Target, a gamma-glutamylcyclotransferase family protein from Opitutaceae (possibly one domain of it): MTRLFVYGTLKRGCKNHHHIAGQTYLGEARTAGGYRLYDLGDYPGMVAAPDDRDGVTGELWEVDDRALTHLDDFEGVNEGLYLRAPINLVNTTASETASAHTYLYARATAGCAVIGTTWTE

Starting nanobody: QVQLQESGGGLVQPGGSLRLSCAASGSTSLIYDMGWYRQAPGKQRELVAAISSTGYIVYADSVKGRFTISRDNAKNTVYLQMNSLKPEDTAVYYCTATLRFRGKDYWGQGTQVTVSS

Co-folded model of the target and the binder:
Amino acid sequence: MTRLFVYGTLKRGCKNHHHIAGQTYLGEARTAGGYRLYDLGDYPGMVAAPDDRDGVTGELWEVDDRALTHLDDFEGVNEGLYLRAPINLVNTTASETASAHTYLYARATAGCAVIGTTWTE
Amino acid sequence: QVQLQESGGGLVQPGGSLRLSCAASGSTSLIYDMGWYRQAPGKQRELVAAISSTGYIVYADSVKGRFTISRDNAKNTVYLQMNSLKPEDTAVYYCTATLRFRGKDYWGQGTQVTVSS
């Protein structure tokens, strides 16, 4: 089982949610500072941004290995579209700082608009 | 552009079966996900089943064990075998296709399934 932070189209109520819907929802979550959210057209991308202080909102899920393999494929990890990487979250379950992972956008963001803290659909 | 053509809907008695088909045509090389949503009158549209190009399958809890999704990648066609149908399954069933990485969805016109005694 892997803890996965999702912030984009995989969130509940968003267009691609069905790829994760059979897994275990753990609650709303927010990243620590150091991340920035971009509008990439029909989907968002989060990148490291050391000077960003507000964090990105999203959801924390627990996913099994089969679902994680599928999500890596859906996110184009082998094609270099997203990278699965550790993420620092705030406001998670208090005593559990268990490592979480997320999908960071792995391509250029020049010319893309910055979204605030939250992707909505 | 992708076009989706559904077939196989109709009227059936409770406990009966139907098989829905949906053929995709046009620019089909980027289709990742194909599947079925349904919408009953006065209800929100809901996912029924989806299958990826690599064979990853998702079902709604309400249909597990009764419905089976399958896909023929060579024909760009998705199928939904619906067994043990209940009145609650009455809805318009929409075929969908999702392209990789862009979030764009294509939708069929829908086919009516009515389960009534």

The site is largely helical, taking in the target's His18, His19, Arg66, Ala67, His70, Asp73, Phe74, Glu75 and Glu79. Loops add Thr9, Asn16, Gln23, Tyr43, Gly76 and Leu81, and a strand supplies Tyr82. The nanobody meets it with all three CDR loops and with framework Leu47, which rests against the target's His18. Residues are numbered sequentially along each chain, not by an antibody scheme.

All structures and shifts in binding described here are computed, not measured. Each variant is made from, and compared with, the current lead, which at first is the starting nanobody.

The binder's Arg100, in CDR3, forms salt bridges with the target's Asp73 and Glu79. What does R100D do?

Result: Computed binding goes down, and the model cannot settle on a placement for the variant. Aspartate brings a negative charge to two acidic residues, so attraction probably gives way to repulsion.

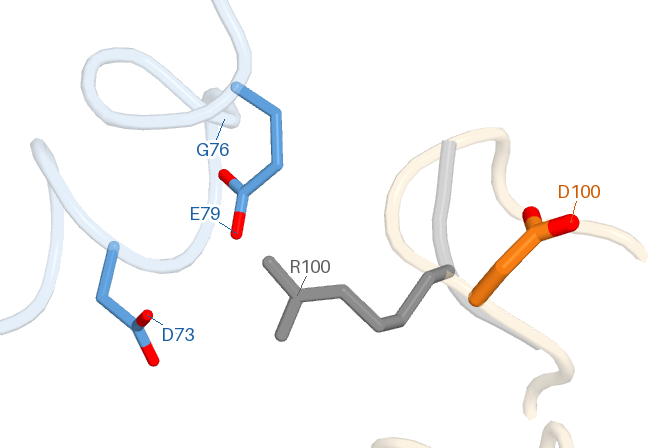
R100D near the target's Asp73, Gly76 and Glu79, with the old side chain gray, the new one orange and target residues blue. The close-ups each come from a single predicted structure, whose polar contacts are dashed; only those that persist from model to model count as bonds in the text.

Next along CDR3, Phe101 lies against the target's Glu79 and Leu81. How does F101L compare?

Result: It is predicted to bind far better and becomes the current lead. Leu101 touches the same residues, and the binder's Asp105 gains a salt bridge to the target's Lys15. A smaller, nonaromatic side chain may let the loop seat more comfortably while keeping the hydrophobic contact.

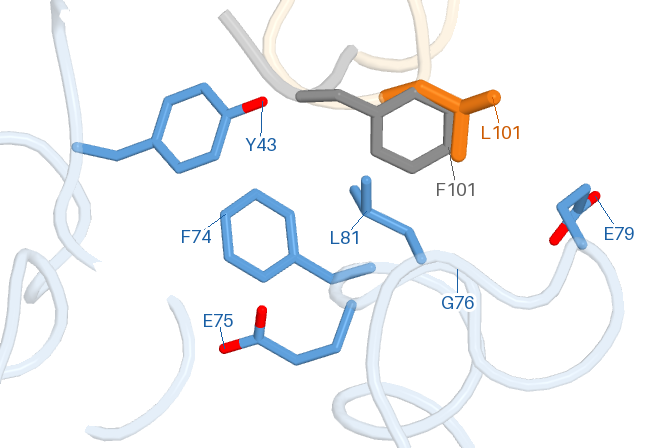
F101L among the target's Tyr43, Phe74, Glu75, Gly76, Glu79 and Leu81.

Asp33 in CDR1 hydrogen-bonds to the target's His18 and His19 in the starting design, but only grazes them in the current lead. What follows from D33S?

Result: The calculation disfavors it. Ser33 only brushes His19, while the binder's Tyr32 loses its hydrogen bond to the target's Asp73 and the Asp105 salt bridge disappears. Serine may be too small to support this edge of the interface, letting the binder shift.

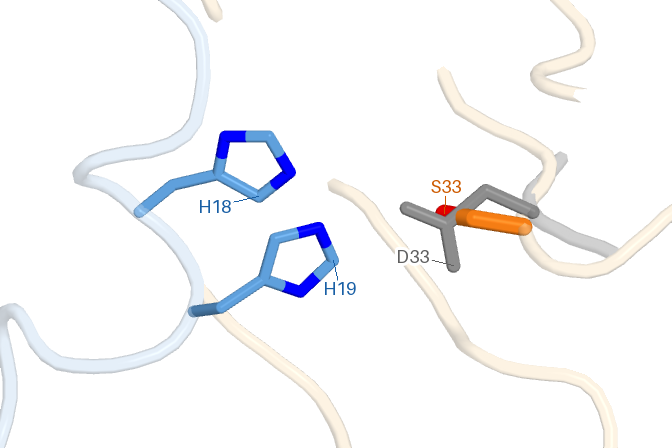
D33S beside the target's His18 and His19.

Arg102 in CDR3 packs against the target's Tyr43 and Phe74 and pairs with Glu75. What is the effect of R102T?

Result: The variant is predicted to bind far worse, and its position on the target is uncertain. Arginine can lie along aromatic rings while delivering a positive charge to a carboxylate. Short, neutral threonine probably does neither job.

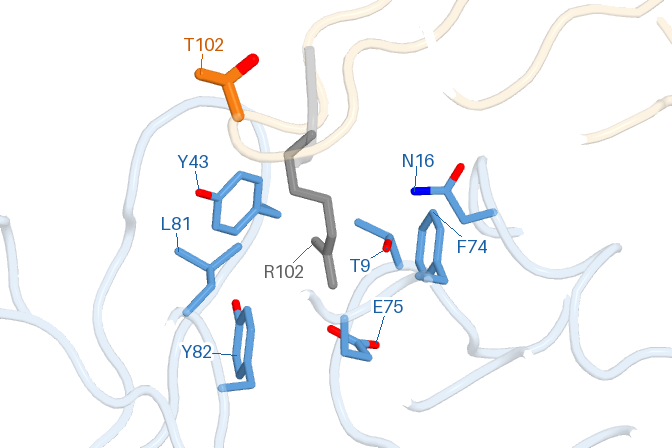
R102T with the target's Thr9, Asn16, Tyr43, Phe74, Glu75, Leu81 and Tyr82.

The binder's Asp105, also in CDR3, has its salt bridge to the target's Lys15. How does D105N fare?

Result: It underperforms in silico, and Asn105 keeps no consistent contact with the target. Asparagine is nearly the same shape as aspartate, so the missing charge is the likely cause.

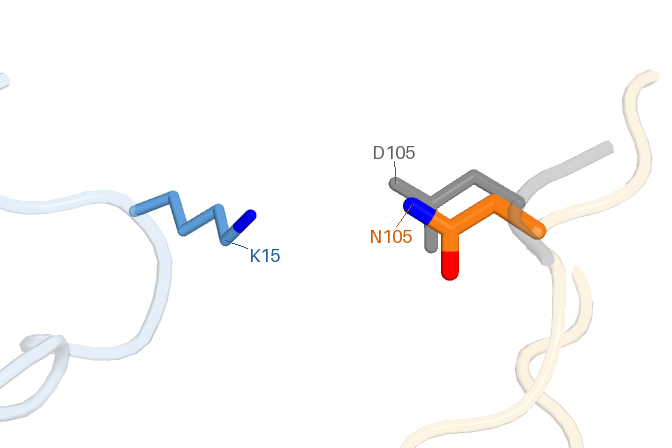
D105N near the target's Lys15.

Back at the binder's Arg102, which meets the target's Tyr43, Phe74 and Glu75, what happens with R102A?

Result: Computed binding falls steeply, and no reliable arrangement emerges. Alanine and threonine differ in polarity and branching, yet fare alike. That points to the loss of arginine's reach and charge, although these variants cannot separate the two.

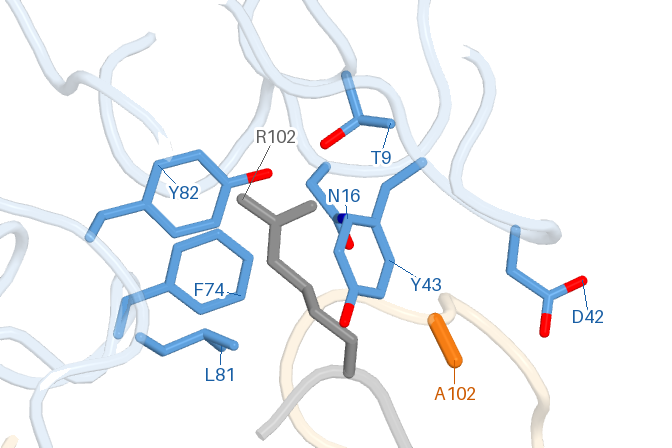
R102A with the target's Thr9, Asn16, Asp42, Tyr43, Phe74, Leu81 and Tyr82.

Gly55 in CDR2 makes only glancing contact with the target's Arg66. Where does G55T leave the design?

Result: It is predicted to bind worse, even though the backbone of Thr55 now hydrogen-bonds to Arg66. The contacts do not explain this. One possibility is that the loop prefers a backbone shape that is easy for glycine and awkward for a branched residue.

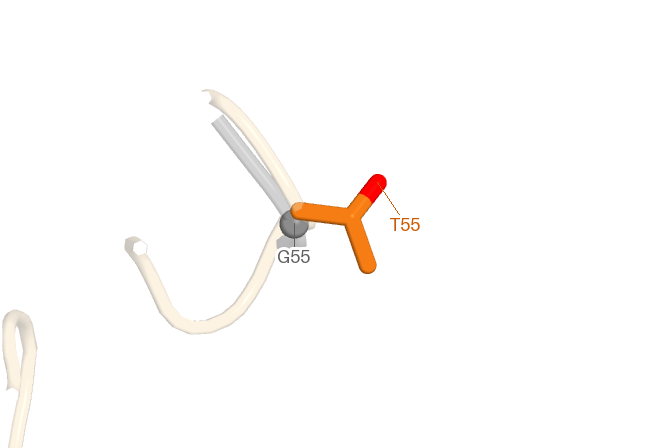
G55T, with no target residue close enough to be drawn.

The binder's Leu101 sits against the target's Glu79 and Leu81. What does the calculation make of L101K?

Result: It strongly disfavors the change and finds no dependable pose. Lysine might seem a natural partner for Glu79, but the position also faces Leu81. Since both phenylalanine and leucine pack here, the spot probably calls for a nonpolar group and accommodates a charge poorly.

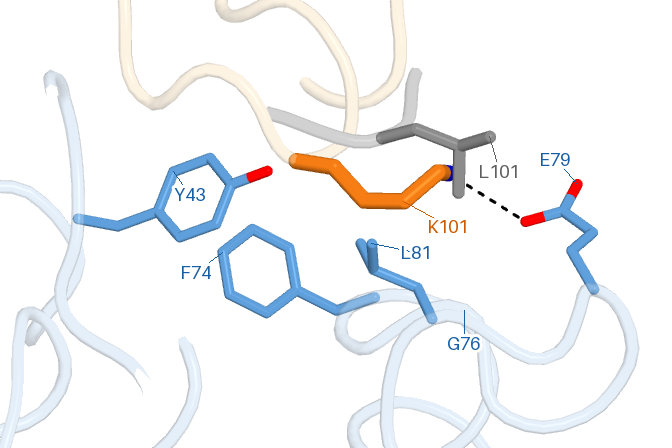
L101K near the target's Tyr43, Phe74, Gly76, Glu79 and Leu81.

Arg100 of the binder still bridges the target's Asp73 and Glu79. How does the complex respond to R100M?

Result: The change is predicted to destabilize it greatly, leaving the binder's placement unresolved. Methionine keeps much of arginine's length but cannot form salt bridges. Taken with R100D, this suggests that the position needs a positive charge, and that merely avoiding a negative one is not enough.

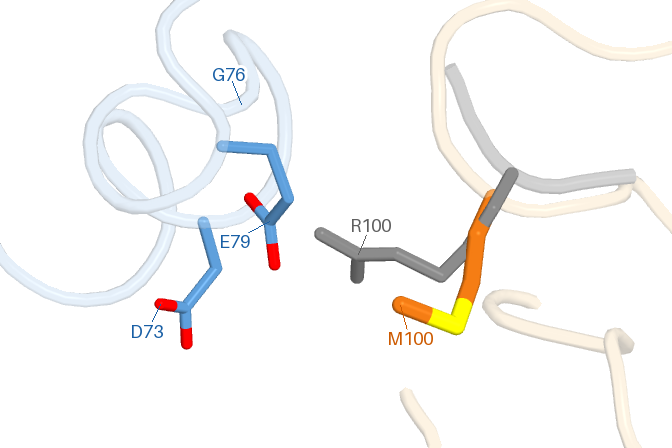
R100M beside the target's Asp73, Gly76 and Glu79.

Thr54 in CDR2 just skims the target's Asp73. What comes of T54V, which exchanges a hydroxyl for a methyl?

Result: Computed binding drops. Val54 packs against the target's His70, but the binder's Tyr32 loses both its hydrogen bond and its packing there, and the binder's Tyr56 gives up Arg66 while picking up His19. The new contact seems to come at the expense of better-placed neighbors.

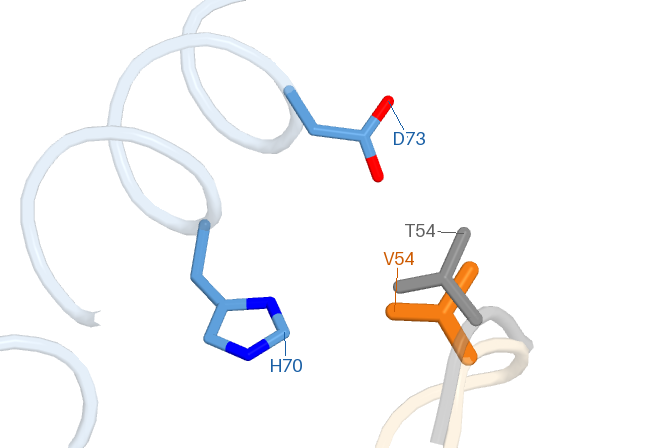
T54V near the target's His70 and Asp73.

Tyr56 in CDR2 lies across the target's Arg66, Ala67 and His70. What is the outcome of Y56N?

Result: It underperforms badly in silico, with no trustworthy pose. A broad ring can cover this stretch of helix, and the small polar amide of asparagine probably leaves it exposed.

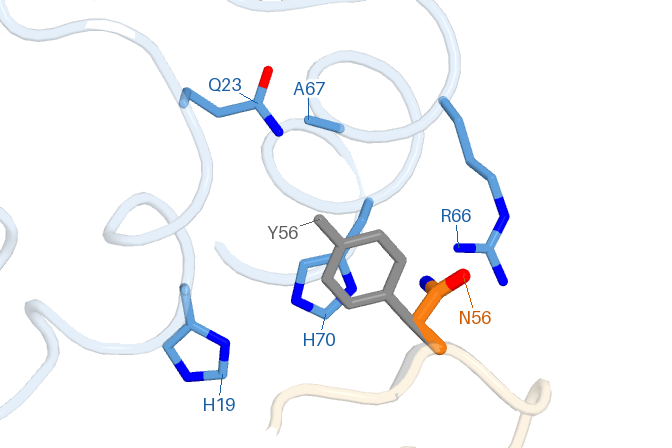
Y56N, laid onto the earlier design's pose, with the target's His19, Gln23, Arg66, Ala67 and His70.

With the binder's Tyr56 on the same Arg66, Ala67 and His70 patch, how does Y56R do?

Result: This variant is also predicted to bind far worse, and the model cannot place it with confidence. Size alone evidently does not replace tyrosine. The ring's flat face is probably what matters, and a positive charge beside the target's Arg66 may add to the cost.

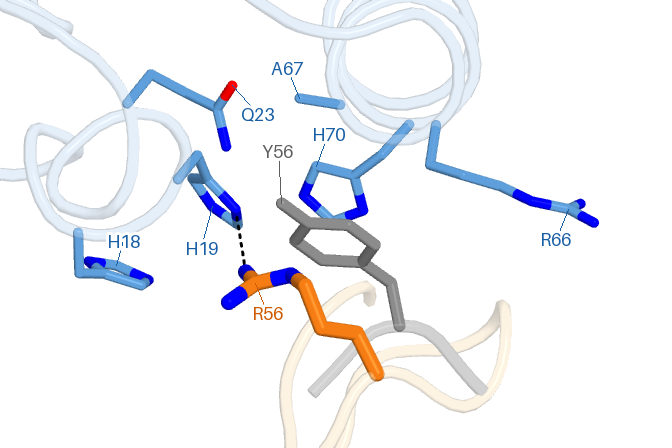
Y56R with the target's His18, His19, Gln23, Arg66, Ala67 and His70.

The binder's Tyr56 covers the target's Arg66, Ala67 and His70, while its Arg100 pairs with Asp73 and Glu79. What happens when both change, in Y56F/R100Y?

Result: The pair is heavily disfavored by the calculation, and the pose is uncertain. Losing the charge at position 100 could be enough, judging by R100M, but neither change is tested alone. Whether phenylalanine can serve at position 56 remains open.

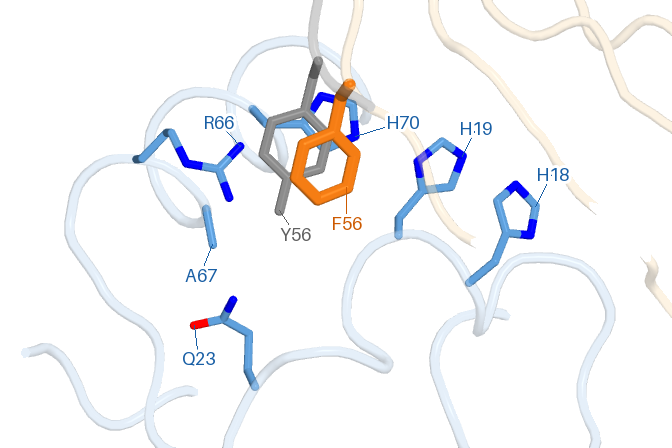
The Y56F change of Y56F/R100Y, with the target's His18, His19, Gln23, Arg66, Ala67 and His70.

Tyr32 in CDR1 hydrogen-bonds to the target's His70 and Asp73, and packs against both of them and Phe74. What does Y32F do to the design?

Result: Computed binding goes up, and this variant becomes the current lead. Phe32 keeps the packing without the hydrogen bonds, while the binder's Leu101 loses touch with the target's Leu81. The ring appears to be the useful part. A hydroxyl must shed water to enter an interface, and its bonds here may not repay that cost.

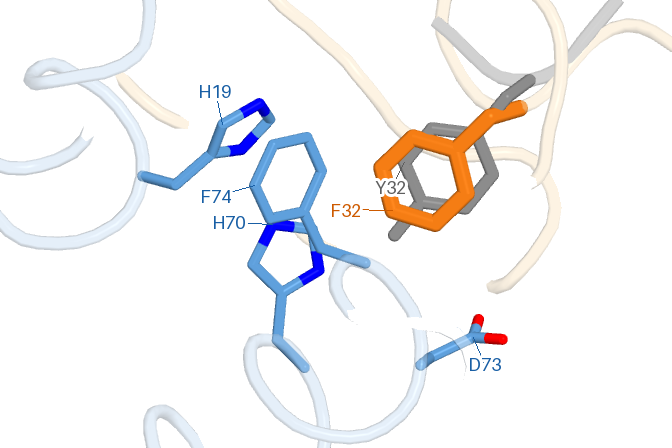
Y32F among the target's His19, His70, Asp73 and Phe74.

The binder's Asp33 lightly touches the target's His18 and His19, and Val58 in CDR2 rests on His18. How does D33L/V58I compare?

Result: It outperforms in silico, and both changes are carried into the current lead. Leu33 packs against His19, and Ile58 keeps the contact with His18. More nonpolar surface plausibly suits the faces of these histidine rings, but the gain cannot be assigned to either change alone.

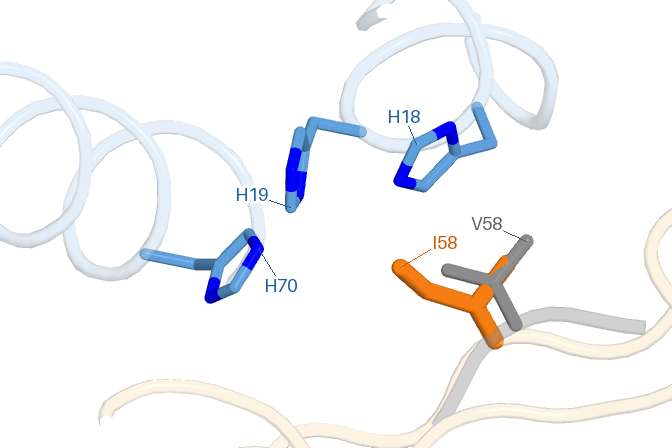
The V58I change of D33L/V58I, with the target's His18, His19 and His70.

In this setting, the binder's Phe32 packs against the target's His70, Asp73 and Phe74. What is the effect of restoring the hydroxyl with F32Y?

Result: The change is predicted to destabilize the complex. Tyr32 does not recover its earlier hydrogen bonds. It keeps Phe74 but turns to His19, bonding to it and packing against it, and the binder's Leu33 loses its own contact there. The hydroxyl seems to draw the ring into competition with its neighbor. Phenylalanine is thus favored in both backgrounds tested.

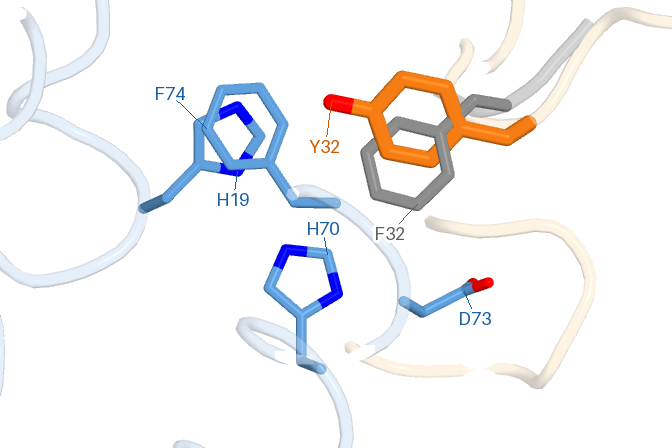
F32Y with the target's His19, His70, Asp73 and Phe74.

The binder's Leu33 lies against the target's His19. What does L33M bring?

Result: Computed binding is essentially unchanged, so the current lead keeps leucine. Met33 touches the target's His70 as well as His19, with no evident benefit. Its extra reach may be offset by the cost of ordering a more flexible side chain.

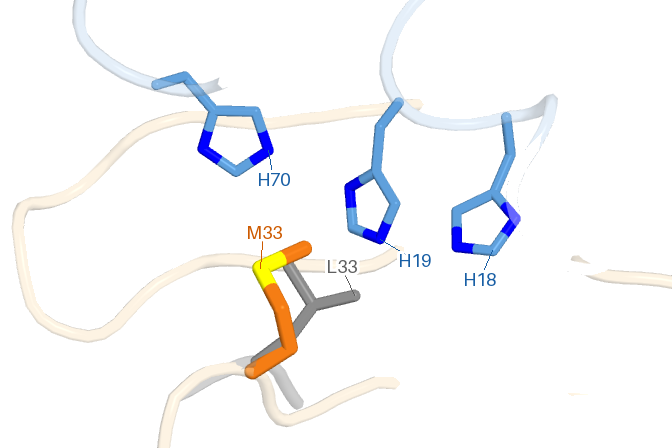
L33M near the target's His18, His19 and His70.

The best design overall carries Y32F/D33L/V58I/F101L. It has a confidently modelled interface and is predicted to bind far better than the starting nanobody.

Final sequence: QVQLQESGGGLVQPGGSLRLSCAASGSTSLIFLMGWYRQAPGKQRELVAAISSTGYIIYADSVKGRFTISRDNAKNTVYLQMNSLKPEDTAVYYCTATLRLRGKDYWGQGTQVTVSS

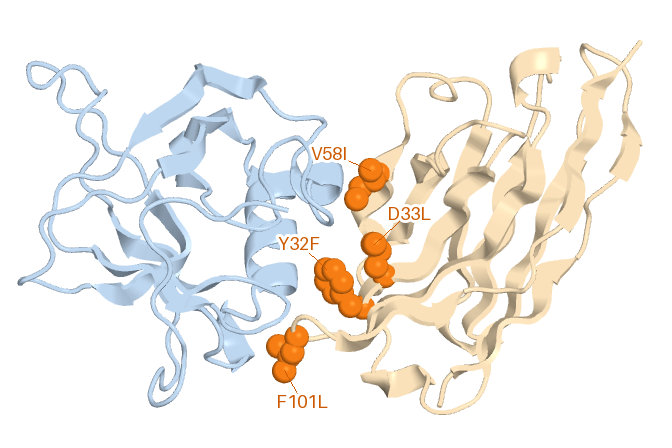
The whole final complex, with the target pale blue, the binder pale orange and the side chains that differ from the start as orange spheres.

Against this target, the predictions favor two arginines in CDR3. The binder's Arg100 bridges the target's Asp73 and Glu79. Its Arg102 pairs with Glu75, lies against Tyr43 and Phe74, and in the final model hydrogen-bonds to Thr9. Between them, leucine at position 101 is preferred to phenylalanine and far preferred to lysine. Aspartate is favored over asparagine at 105, although its salt bridge to the target's Lys15 is not among the final contacts.

Elsewhere, the predictions favor rings and nonpolar packing. That means the binder's Tyr56 across the target's Arg66, Ala67 and His70, and Phe32 against His70, Asp73 and Phe74. Leucine or methionine at binder position 33 covers His19, while Leu47 and Ile58 meet His18.

The calculation argues against giving up either arginine, replacing the ring at 56 with an amide or a charge, shrinking 33 to serine, or putting valine at 54 or threonine at 55. An added hydrogen bond or contact does not by itself improve predicted binding, particularly when it displaces a neighbor's packing.